# Reading an antibody interface on a bacterial HemY protein

The site on this target poses a mixed chemical problem. Its middle is apolar: strand residues Phe30, Ala32, Leu43, Ala44 and Leu45, with Ile13 and Val16 from a neighboring helix. Around that lie acids (Glu19, Glu22, Glu23, Asp46 and Glu65) and one nearby base, Arg28. A binder must cover the greasy center, answer the negative rim, and fit closely against small residues such as Gly33 and Gly42.

The target is the heme biosynthesis protein HemY from a Tissierellia bacterium, possibly a single domain of it. The binder is an antibody Fv with a heavy chain (HC) and a light chain (LC), each numbered sequentially as shown. All structures and binding effects described here come from model predictions, and experiments might disagree.

Target sequence: MLINTTKETVDEIKKVIEEYPEEGSCVRIFLAGMGCSGPAFGLALDERGEKDLYYESEGQGFVMESSFYEEYGDFNIEYADGGYIVRPVNAPAAFNGCASCAGGCN

Starting binder: VH: QVQLVQSGGGLVQPGGSLRVSCAASGFTFSDYWMDWVRQAPGKGFEWVGRSGGQAYGDTTEYAASVRGRFTISRHTSEDLLYLELNTVKTEDTAVYFCARGQGDFGGIVRSSSPLDIWGQGTMVTVSS VL: DIQMTQSPSSVSASVGDRVIITCRASQGRYKYLAWYQQKPGRAPRLLIYDASKLQSGVPSRFSGRGSGTEFTLTINSLQPEDFATYYCQQLYKYPFTFGGGTKVEIK

Computed backbone of the complex, before any changes:
Amino acid sequence: MLINTTKETVDEIKKVIEEYPEEGSCVRIFLAGMGCSGPAFGLALDERGEKDLYYESEGQGFVMESSFYEEYGDFNIEYADGGYIVRPVNAPAAFNGCASCAGGCN
Amino acid sequence: QVQLVQSGGGLVQPGGSLRVSCAASGFTFSDYWMDWVRQAPGKGFEWVGRSGGQAYGDTTEYAASVRGRFTISRHTSEDLLYLELNTVKTEDTAVYFCARGQGDFGGIVRSSSPLDIWGQGTMVTVSS
Amino acid sequence: DIQMTQSPSSVSASVGDRVIITCRASQGRYKYLAWYQQKPGRAPRLLIYDASKLQSGVPSRFSGRGSGTEFTLTINSLQPEDFATYYCQQLYKYPFTFGGGTKVEIK
């Protein structure tokens, strides 16, 4: 399991962890729901569980469930414009996140 | 202080449509995941779906029983959550609750999403 | 979908009794479970989240335990106001399914 981040991204994440240390010291990658172009992903504060895959990037631990990794693979995580962009590295052809849809998705 | 007040509902014939509304107050609505949950008369609960907050672009997820027929949406400037029920069936008859789920921390959520604040419920009856 | 099997479906008990309610998930992970109380004609009230954490304002006679797929809600020293139906909810995978409920009746 590889999680590609930047120092800037991890610095923003660590601010949140420091404010809410009781929520967990790891960042879980999870399925947030369905967007216009397919799965949308998010980040959650959590603890490392027994069945989690673990990867450390820029001094920050990341976790995901082994079955989740089998489905989506490695991830890119970037903090930009006040938010997190969470995407599989090996997205299907033409896979992109979809913003809220003026033209309708679904 | 923190509350969810529901409106809408009522009687609708099979195949018809209606909208249930949920008004939030006392908290920053756009920071919270919001859920719809229903309870058929004399039965337990069925999770209907949820809407992510602003950090998640109002991403939605639905139970299979309502996917393609129901739509969750928000009017964020008015702190309103909507559930649009379309192509309704008699098995959609239930009390519909809105509930507040997880708040985010700058786009990062907690490890779980308990439903800590509930609306009073709105009855939807699907009958010919 | 994760199946939630809640037992018993009902229990009659006296004031002061200890009541134990069990929820079993067909799959699940440590701590992704909540417990709710519902009185007739009312919306549910959150009691326990993360399997064992007591929600603010909930009496300490309520406690939760469990991990993985097996979870319990315990009411120590049952009070008259505890007459209600109790539900678990898994928060691990969509759809976030509920148990079938346990009706607690005061004898």

In the starting model, HC Ile108 filled the apolar center, touching Ile13, Val16, Leu43, Ala44, Leu45 and Tyr84. HC Val109 lay beside it against Phe30 and Ala44, its backbone paired with Leu43 and Leu45. Each round below was compared with the template, the best design up to that point.

## 1. HC V109I with LC K31H, Y32R and Y92K

These four mutations together were predicted to be deleterious, so the template stayed as it was. HC Ile109 kept every contact of Val109. On the light chain, Lys31 had formed a salt bridge with target Asp46, which His31 only grazed. Arg32 and Lys92 replaced tyrosines that had hydrogen-bonded to Asp46 and Glu65, and each formed a salt bridge with the same acid. Both also came near target Arg28, and that repulsion may have offset the new charge pairs.

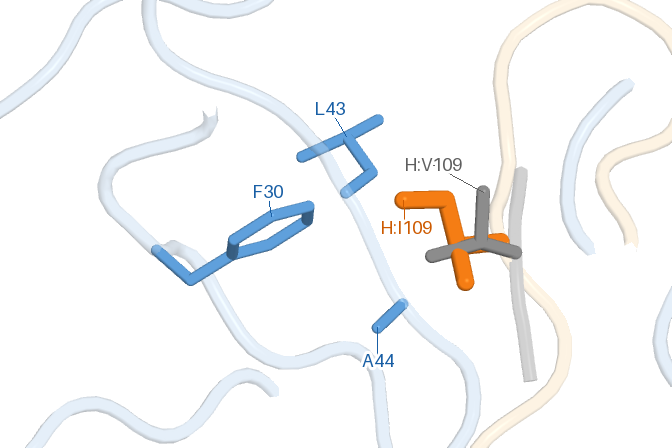
Close-up of HC V109I, with the old side chain in gray, the new one in orange and target residues Phe30, Leu43 and Ala44 in blue. Throughout, dashed lines are the polar contacts of just the one model drawn; a bond that most other predictions lack is treated as absent in the text.

## 2. HC T59Y with G106P

This pair was predicted to bind much more weakly, and the template was kept. HC Thr59, in CDR-H2, had rested on target Ala32 and Gly33, while Gly106, in CDR-H3, had only brushed Tyr84. The model could not place the variant with confidence, so its new contacts cannot be read. One possible reason is size: Tyr is far bulkier than Thr for a spot beside such small residues.

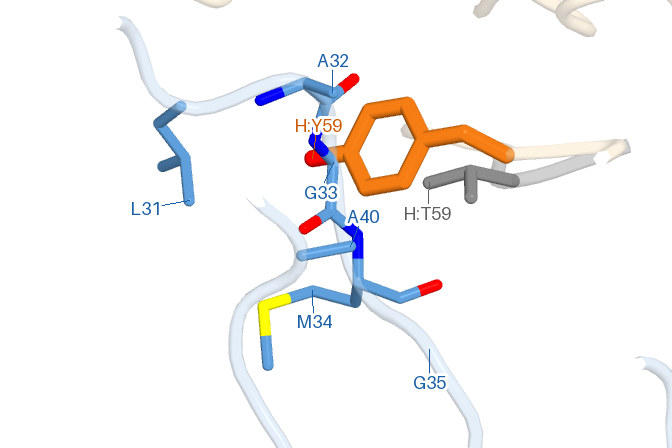
Close-up of HC T59Y, with the variant laid onto the earlier design's pose and target residues Leu31, Ala32, Gly33, Met34, Gly35 and Ala40 drawn.

## 3. HC I108Y with R110H

Predicted binding weakened, and the template did not change. Tyr108 kept only a marginal touch on target Leu45 in place of Ile108's broad apolar contact. Arg110 had formed a salt bridge with target Glu23; His110 merely skimmed Ala44 and Leu45. The binder also shifted: HC Trp33 gained Phe30 and HC Glu61 reached Gly33 and the backbone of Met34, but HC Tyr56 lost Ala32, Gly42 and its hydrogen bond to the backbone of Leu43. The lost apolar contact at 108 probably mattered, although the two mutations cannot be separated.

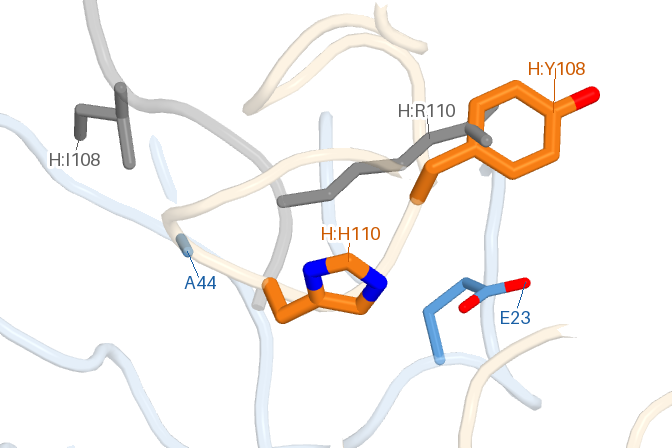
Close-up of HC I108Y and R110H, with the old binder laid onto the new pose and target residues Glu23 and Ala44 drawn.

## 4. HC T59D, F105S and G106E with LC Y94D

The combination was predicted to be strongly deleterious, leaving the template in place. HC Phe105 had covered target Val16 and Tyr20; Ser105 kept Tyr20, with a hydrogen bond, but lost Val16. Asp59 and LC Asp94 made no lasting contact, whereas Thr59 had touched Ala32 and Gly33, and LC Tyr94 had met Ala32 and hydrogen-bonded to its backbone. HC Glu106 came close to target Glu12. The binder settled in a different pose, perhaps because three new acids suit an acid-rich surface poorly.

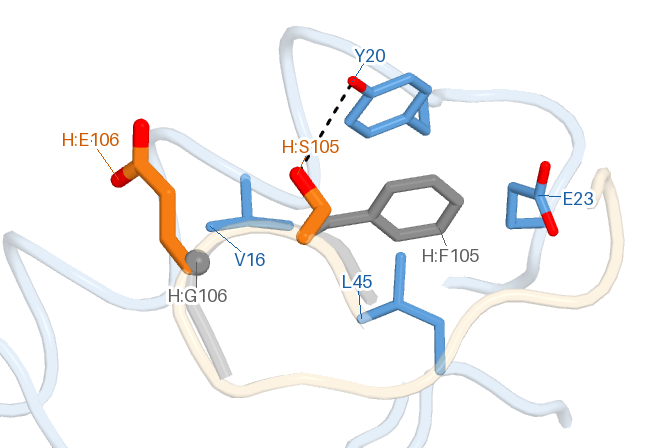
Close-up of HC F105S and G106E, with target residues Val16, Tyr20, Glu23 and Leu45 drawn.

## 5. HC V109I with LC Y32F

This pair was predicted to bind more weakly than the template, which was retained. HC Ile109 again reproduced the contacts of Val109. LC Phe32 only grazed target Asp46, where Tyr32 had made a hydrogen bond. LC Arg29 gained a salt bridge with Asp46, while HC Tyr56 lost its bond to the Leu43 backbone. Phe has no hydroxyl to offer an acid, which may explain part of the loss.

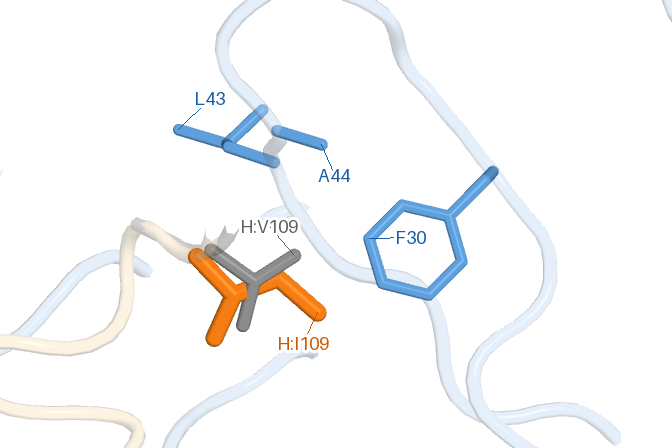
Close-up of HC V109I, with target residues Phe30, Leu43 and Ala44 drawn.

## 6. HC G52A with F105M

Together these mutations were predicted to be beneficial, and the design carrying both became the new template. Position 52 touched nothing on the target before or after. Met105 kept target Tyr20, gave up Val16, and added Glu23 and Leu45. HC Trp33 gained Phe30 and HC Glu61 gained Gly33, but HC Thr60 lost its backbone pairing with Met34 and LC Tyr94 lost Ala32. With gains and losses so mixed, the contacts do not settle why the design improved.

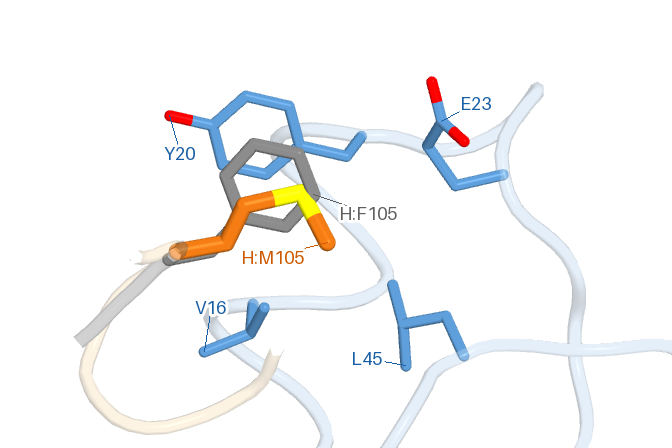
Close-up of HC F105M, with target residues Val16, Tyr20, Glu23 and Leu45 drawn.

## 7. HC A52G, M105F and P114A with LC K93R

The set was predicted to be deleterious, and the template from round 6 stood. Two of its mutations restored starting residues: Phe105 returned to Val16 and Tyr20, leaving Glu23 and Leu45, and Gly52 remained out of contact. Position 114 also lay away from the target. LC Arg93 formed a salt bridge with target Glu65 that Lys93 had not made, but LC Arg29 lost its own bridge to that residue. This agrees with round 6 without proving which residue was responsible, and the contacts give no clear cause.

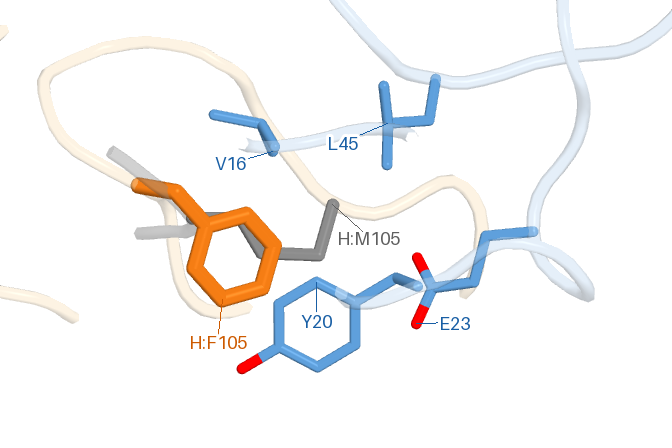
Close-up of HC M105F, with target residues Val16, Tyr20, Glu23 and Leu45 drawn.

## 8. HC Y56F, D58V, G107M and R110Y

These four mutations were predicted to weaken binding greatly, so the template was untouched. Phe56 stayed against target Ala32 and Gly42 and added Phe41, but lost Tyr56's hydrogen bond to the Leu43 backbone. Val58 made only slight contact around Met34 and Gly104, and Met107, like Gly107, just reached Tyr84. Tyr110 still touched Glu23 but could not keep Arg110's salt bridge, although LC Lys53 formed one there instead. HC Met105 also lost Glu23 and Leu45. The lost polar links may have contributed, but no single mutation can be blamed.

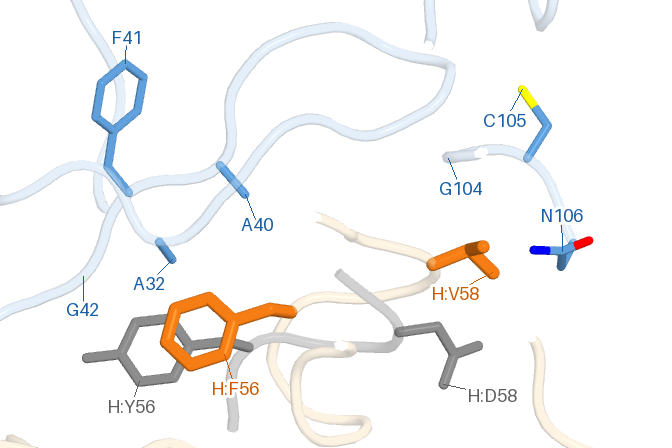
Close-up of HC Y56F and D58V, with target residues Ala32, Ala40, Phe41, Gly42, Gly104, Cys105 and Asn106 drawn.

## 9. HC Y56V and G107F with LC Y32A and Y92W

This group was predicted to be severely deleterious, and the template remained. In the template, HC Tyr56 covered target Ala32 and Gly42 and bonded to the Leu43 backbone, LC Tyr32 bonded to Asp46, and LC Tyr92 bonded to Glu65. The variant had no reliable predicted placement, so what replaced those contacts is unknown. Val56 and Ala32 are much smaller than Tyr and lack its hydroxyl, a plausible source of trouble.

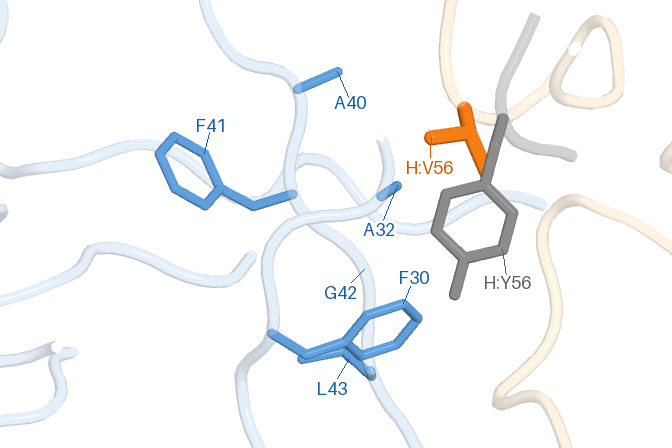
Close-up of HC Y56V, with target residues Phe30, Ala32, Ala40, Phe41, Gly42 and Leu43 drawn.

## 10. HC G106L with LC Y32V

The pair was predicted to bind far more weakly, and the template was kept. Leu106 made firm contact with target Val16, which Gly106 had only brushed. LC Val32 lost contact with the target, ending Tyr32's hydrogen bond to Asp46. The pose moved, and LC Arg29 exchanged a salt bridge with Asp52 for one with Asp46. An apolar Val cannot satisfy an acid, so the light-chain change may have outweighed the gain at 106.

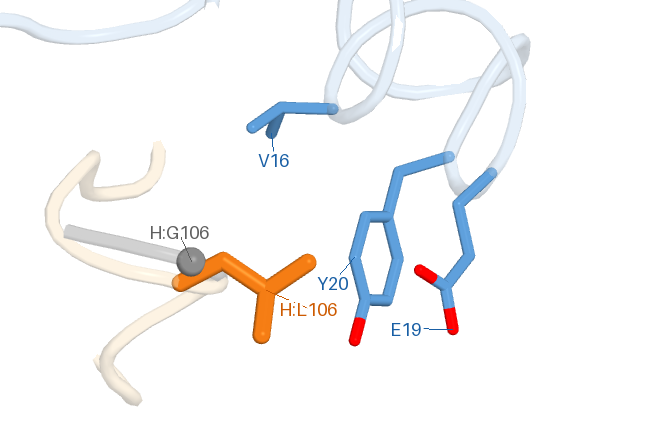
Close-up of HC G106L, with target residues Val16, Glu19 and Tyr20 drawn.

## 11. HC R50K with T59N

These mutations were predicted to be neutral, and the template was not replaced. Position 50 had no target contact with either residue. Asn59 kept Met34 but gave up Gly33, both of which Thr59 had touched. Both swaps were conservative, Arg to Lys in charge and Thr to Asn in being small and polar, which probably explains the small effect.

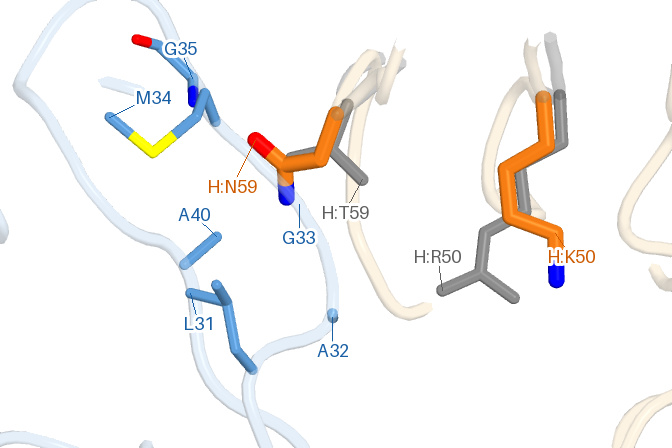
Close-up of HC T59N and R50K, with target residues Leu31, Ala32, Gly33, Met34, Gly35 and Ala40 drawn.

## 12. HC R110V with LC K93R

This combination was predicted to bind more tightly, and it became the new template. HC Arg110 gave up its salt bridge with target Glu23, while Val110 lay against Tyr20 and Leu45. LC Arg93 bridged to Glu65 and hydrogen-bonded to Ser67, where Lys93 had touched nothing. HC Met105 regained Val16 but left Glu23 and Leu45. A likely reading is that apolar contact at 110 and new charge pairing at 93 together repaid the lost bridge, though their shares are unknown.

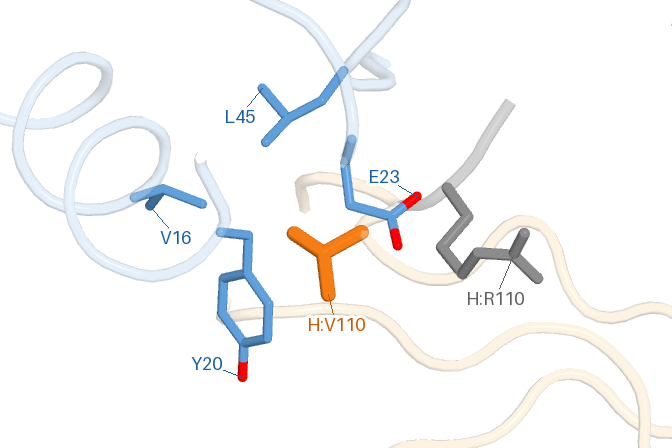
Close-up of HC R110V, with target residues Val16, Tyr20, Glu23 and Leu45 drawn.

## 13. HC M105Y with S111G

The two mutations were predicted to be deleterious, so the round 12 template stayed. Tyr105 kept target Tyr20 but lost Val16, which Met105 had also covered. Gly111 formed a backbone hydrogen bond to Glu23, where Ser111 had made only passing contact, and LC Tyr92 settled against Glu65. Losing apolar contact with Val16 may have cost more than these gains returned.

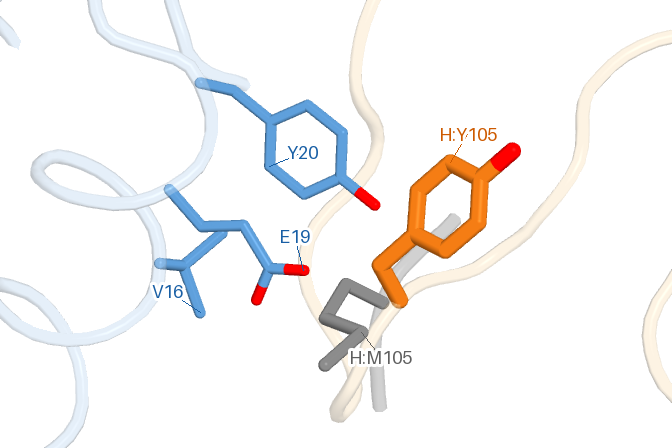
Close-up of HC M105Y, with target residues Val16, Glu19 and Tyr20 drawn.

## 14. HC M105Y, G106L, S111G and S113I

All four together were predicted to be beneficial, and this design replaced the template. Tyr105 now touched target Val16, Glu19 and Tyr20, and Leu106 added its own contact with Val16. Gly111 only grazed Glu23 and Leu45, and position 113 stayed clear of the target. In the shifted pose, HC Val110 reached Glu23 and LC Arg29 bridged to Asp46, at the cost of HC Tyr56's bond to the Leu43 backbone. Round 13 had tested two of these mutations alone, so adding G106L and S113I made the difference. Extra apolar cover on Val16 is the likelier reason, but Ile113's share is unresolved.

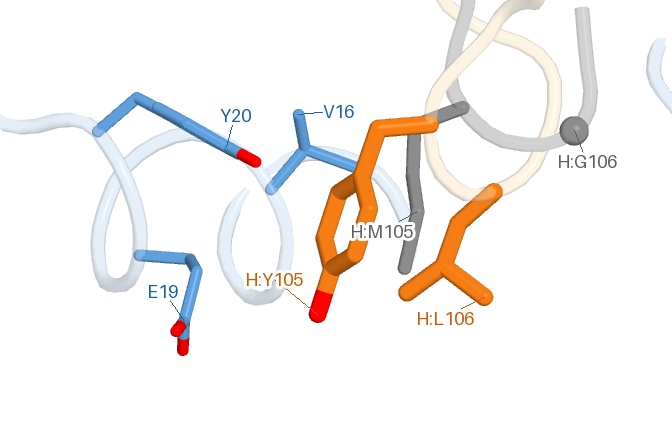
Close-up of HC M105Y and G106L, with target residues Val16, Glu19 and Tyr20 drawn.

The round 14 design was the best overall, and is predicted to bind far more tightly than the starting one.

Best design: VH: QVQLVQSGGGLVQPGGSLRVSCAASGFTFSDYWMDWVRQAPGKGFEWVGRSAGQAYGDTTEYAASVRGRFTISRHTSEDLLYLELNTVKTEDTAVYFCARGQGDYLGIVVGSIPLDIWGQGTMVTVSS VL: DIQMTQSPSSVSASVGDRVIITCRASQGRYKYLAWYQQKPGRAPRLLIYDASKLQSGVPSRFSGRGSGTEFTLTINSLQPEDFATYYCQQLYRYPFTFGGGTKVEIK

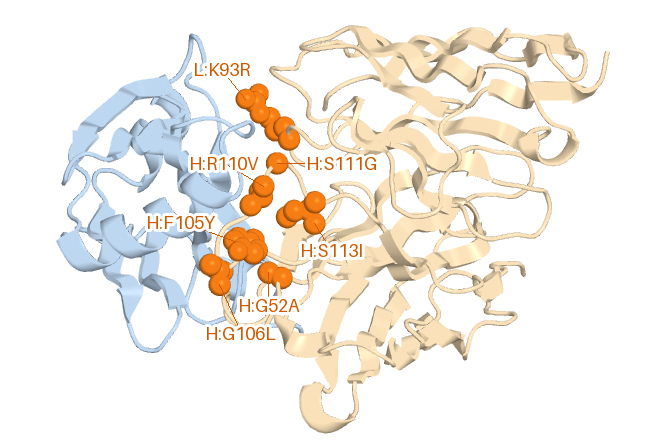
The whole final complex, with the target in pale blue, the binder in pale orange and the side chains that differ from the start as orange spheres.

## What this target wants from a binder

The predictions favor an apolar CDR-H3 against the center of the site. HC Ile108 carries the broadest contact there, and the one polar aromatic tried in its place came with a loss. Val109 is best left alone: Ile kept its contacts but appeared only in losing rounds, always with changes at LC 32. At 110, Val is favored over Arg, even at the cost of a salt bridge. At 105, Met did better than Phe in mixed rounds, and Tyr succeeded only when Leu106 and Ile113 came with it. Leu106 itself depended on its partners, while Pro or Glu there accompanied heavy losses.

CDR-H2 needs a close fit. Position 59 favors a small polar side chain, Thr or Asn; the rounds with Tyr or Asp fared badly. Tyr56 is worth keeping for its contact with Ala32 and Gly42, since Phe and Val both came with large losses.

The light chain should answer the acids. In the best model, Arg29 and Tyr32 meet Asp46, Lys31 and Lys53 meet Glu23, and Tyr92 and Arg93 meet Glu65. Every replacement of Tyr32 fell in a losing round, though never alone. The predictions advise against adding acids facing this rim, crowding positive charge toward Arg28, or placing bulk beside the small strand residues.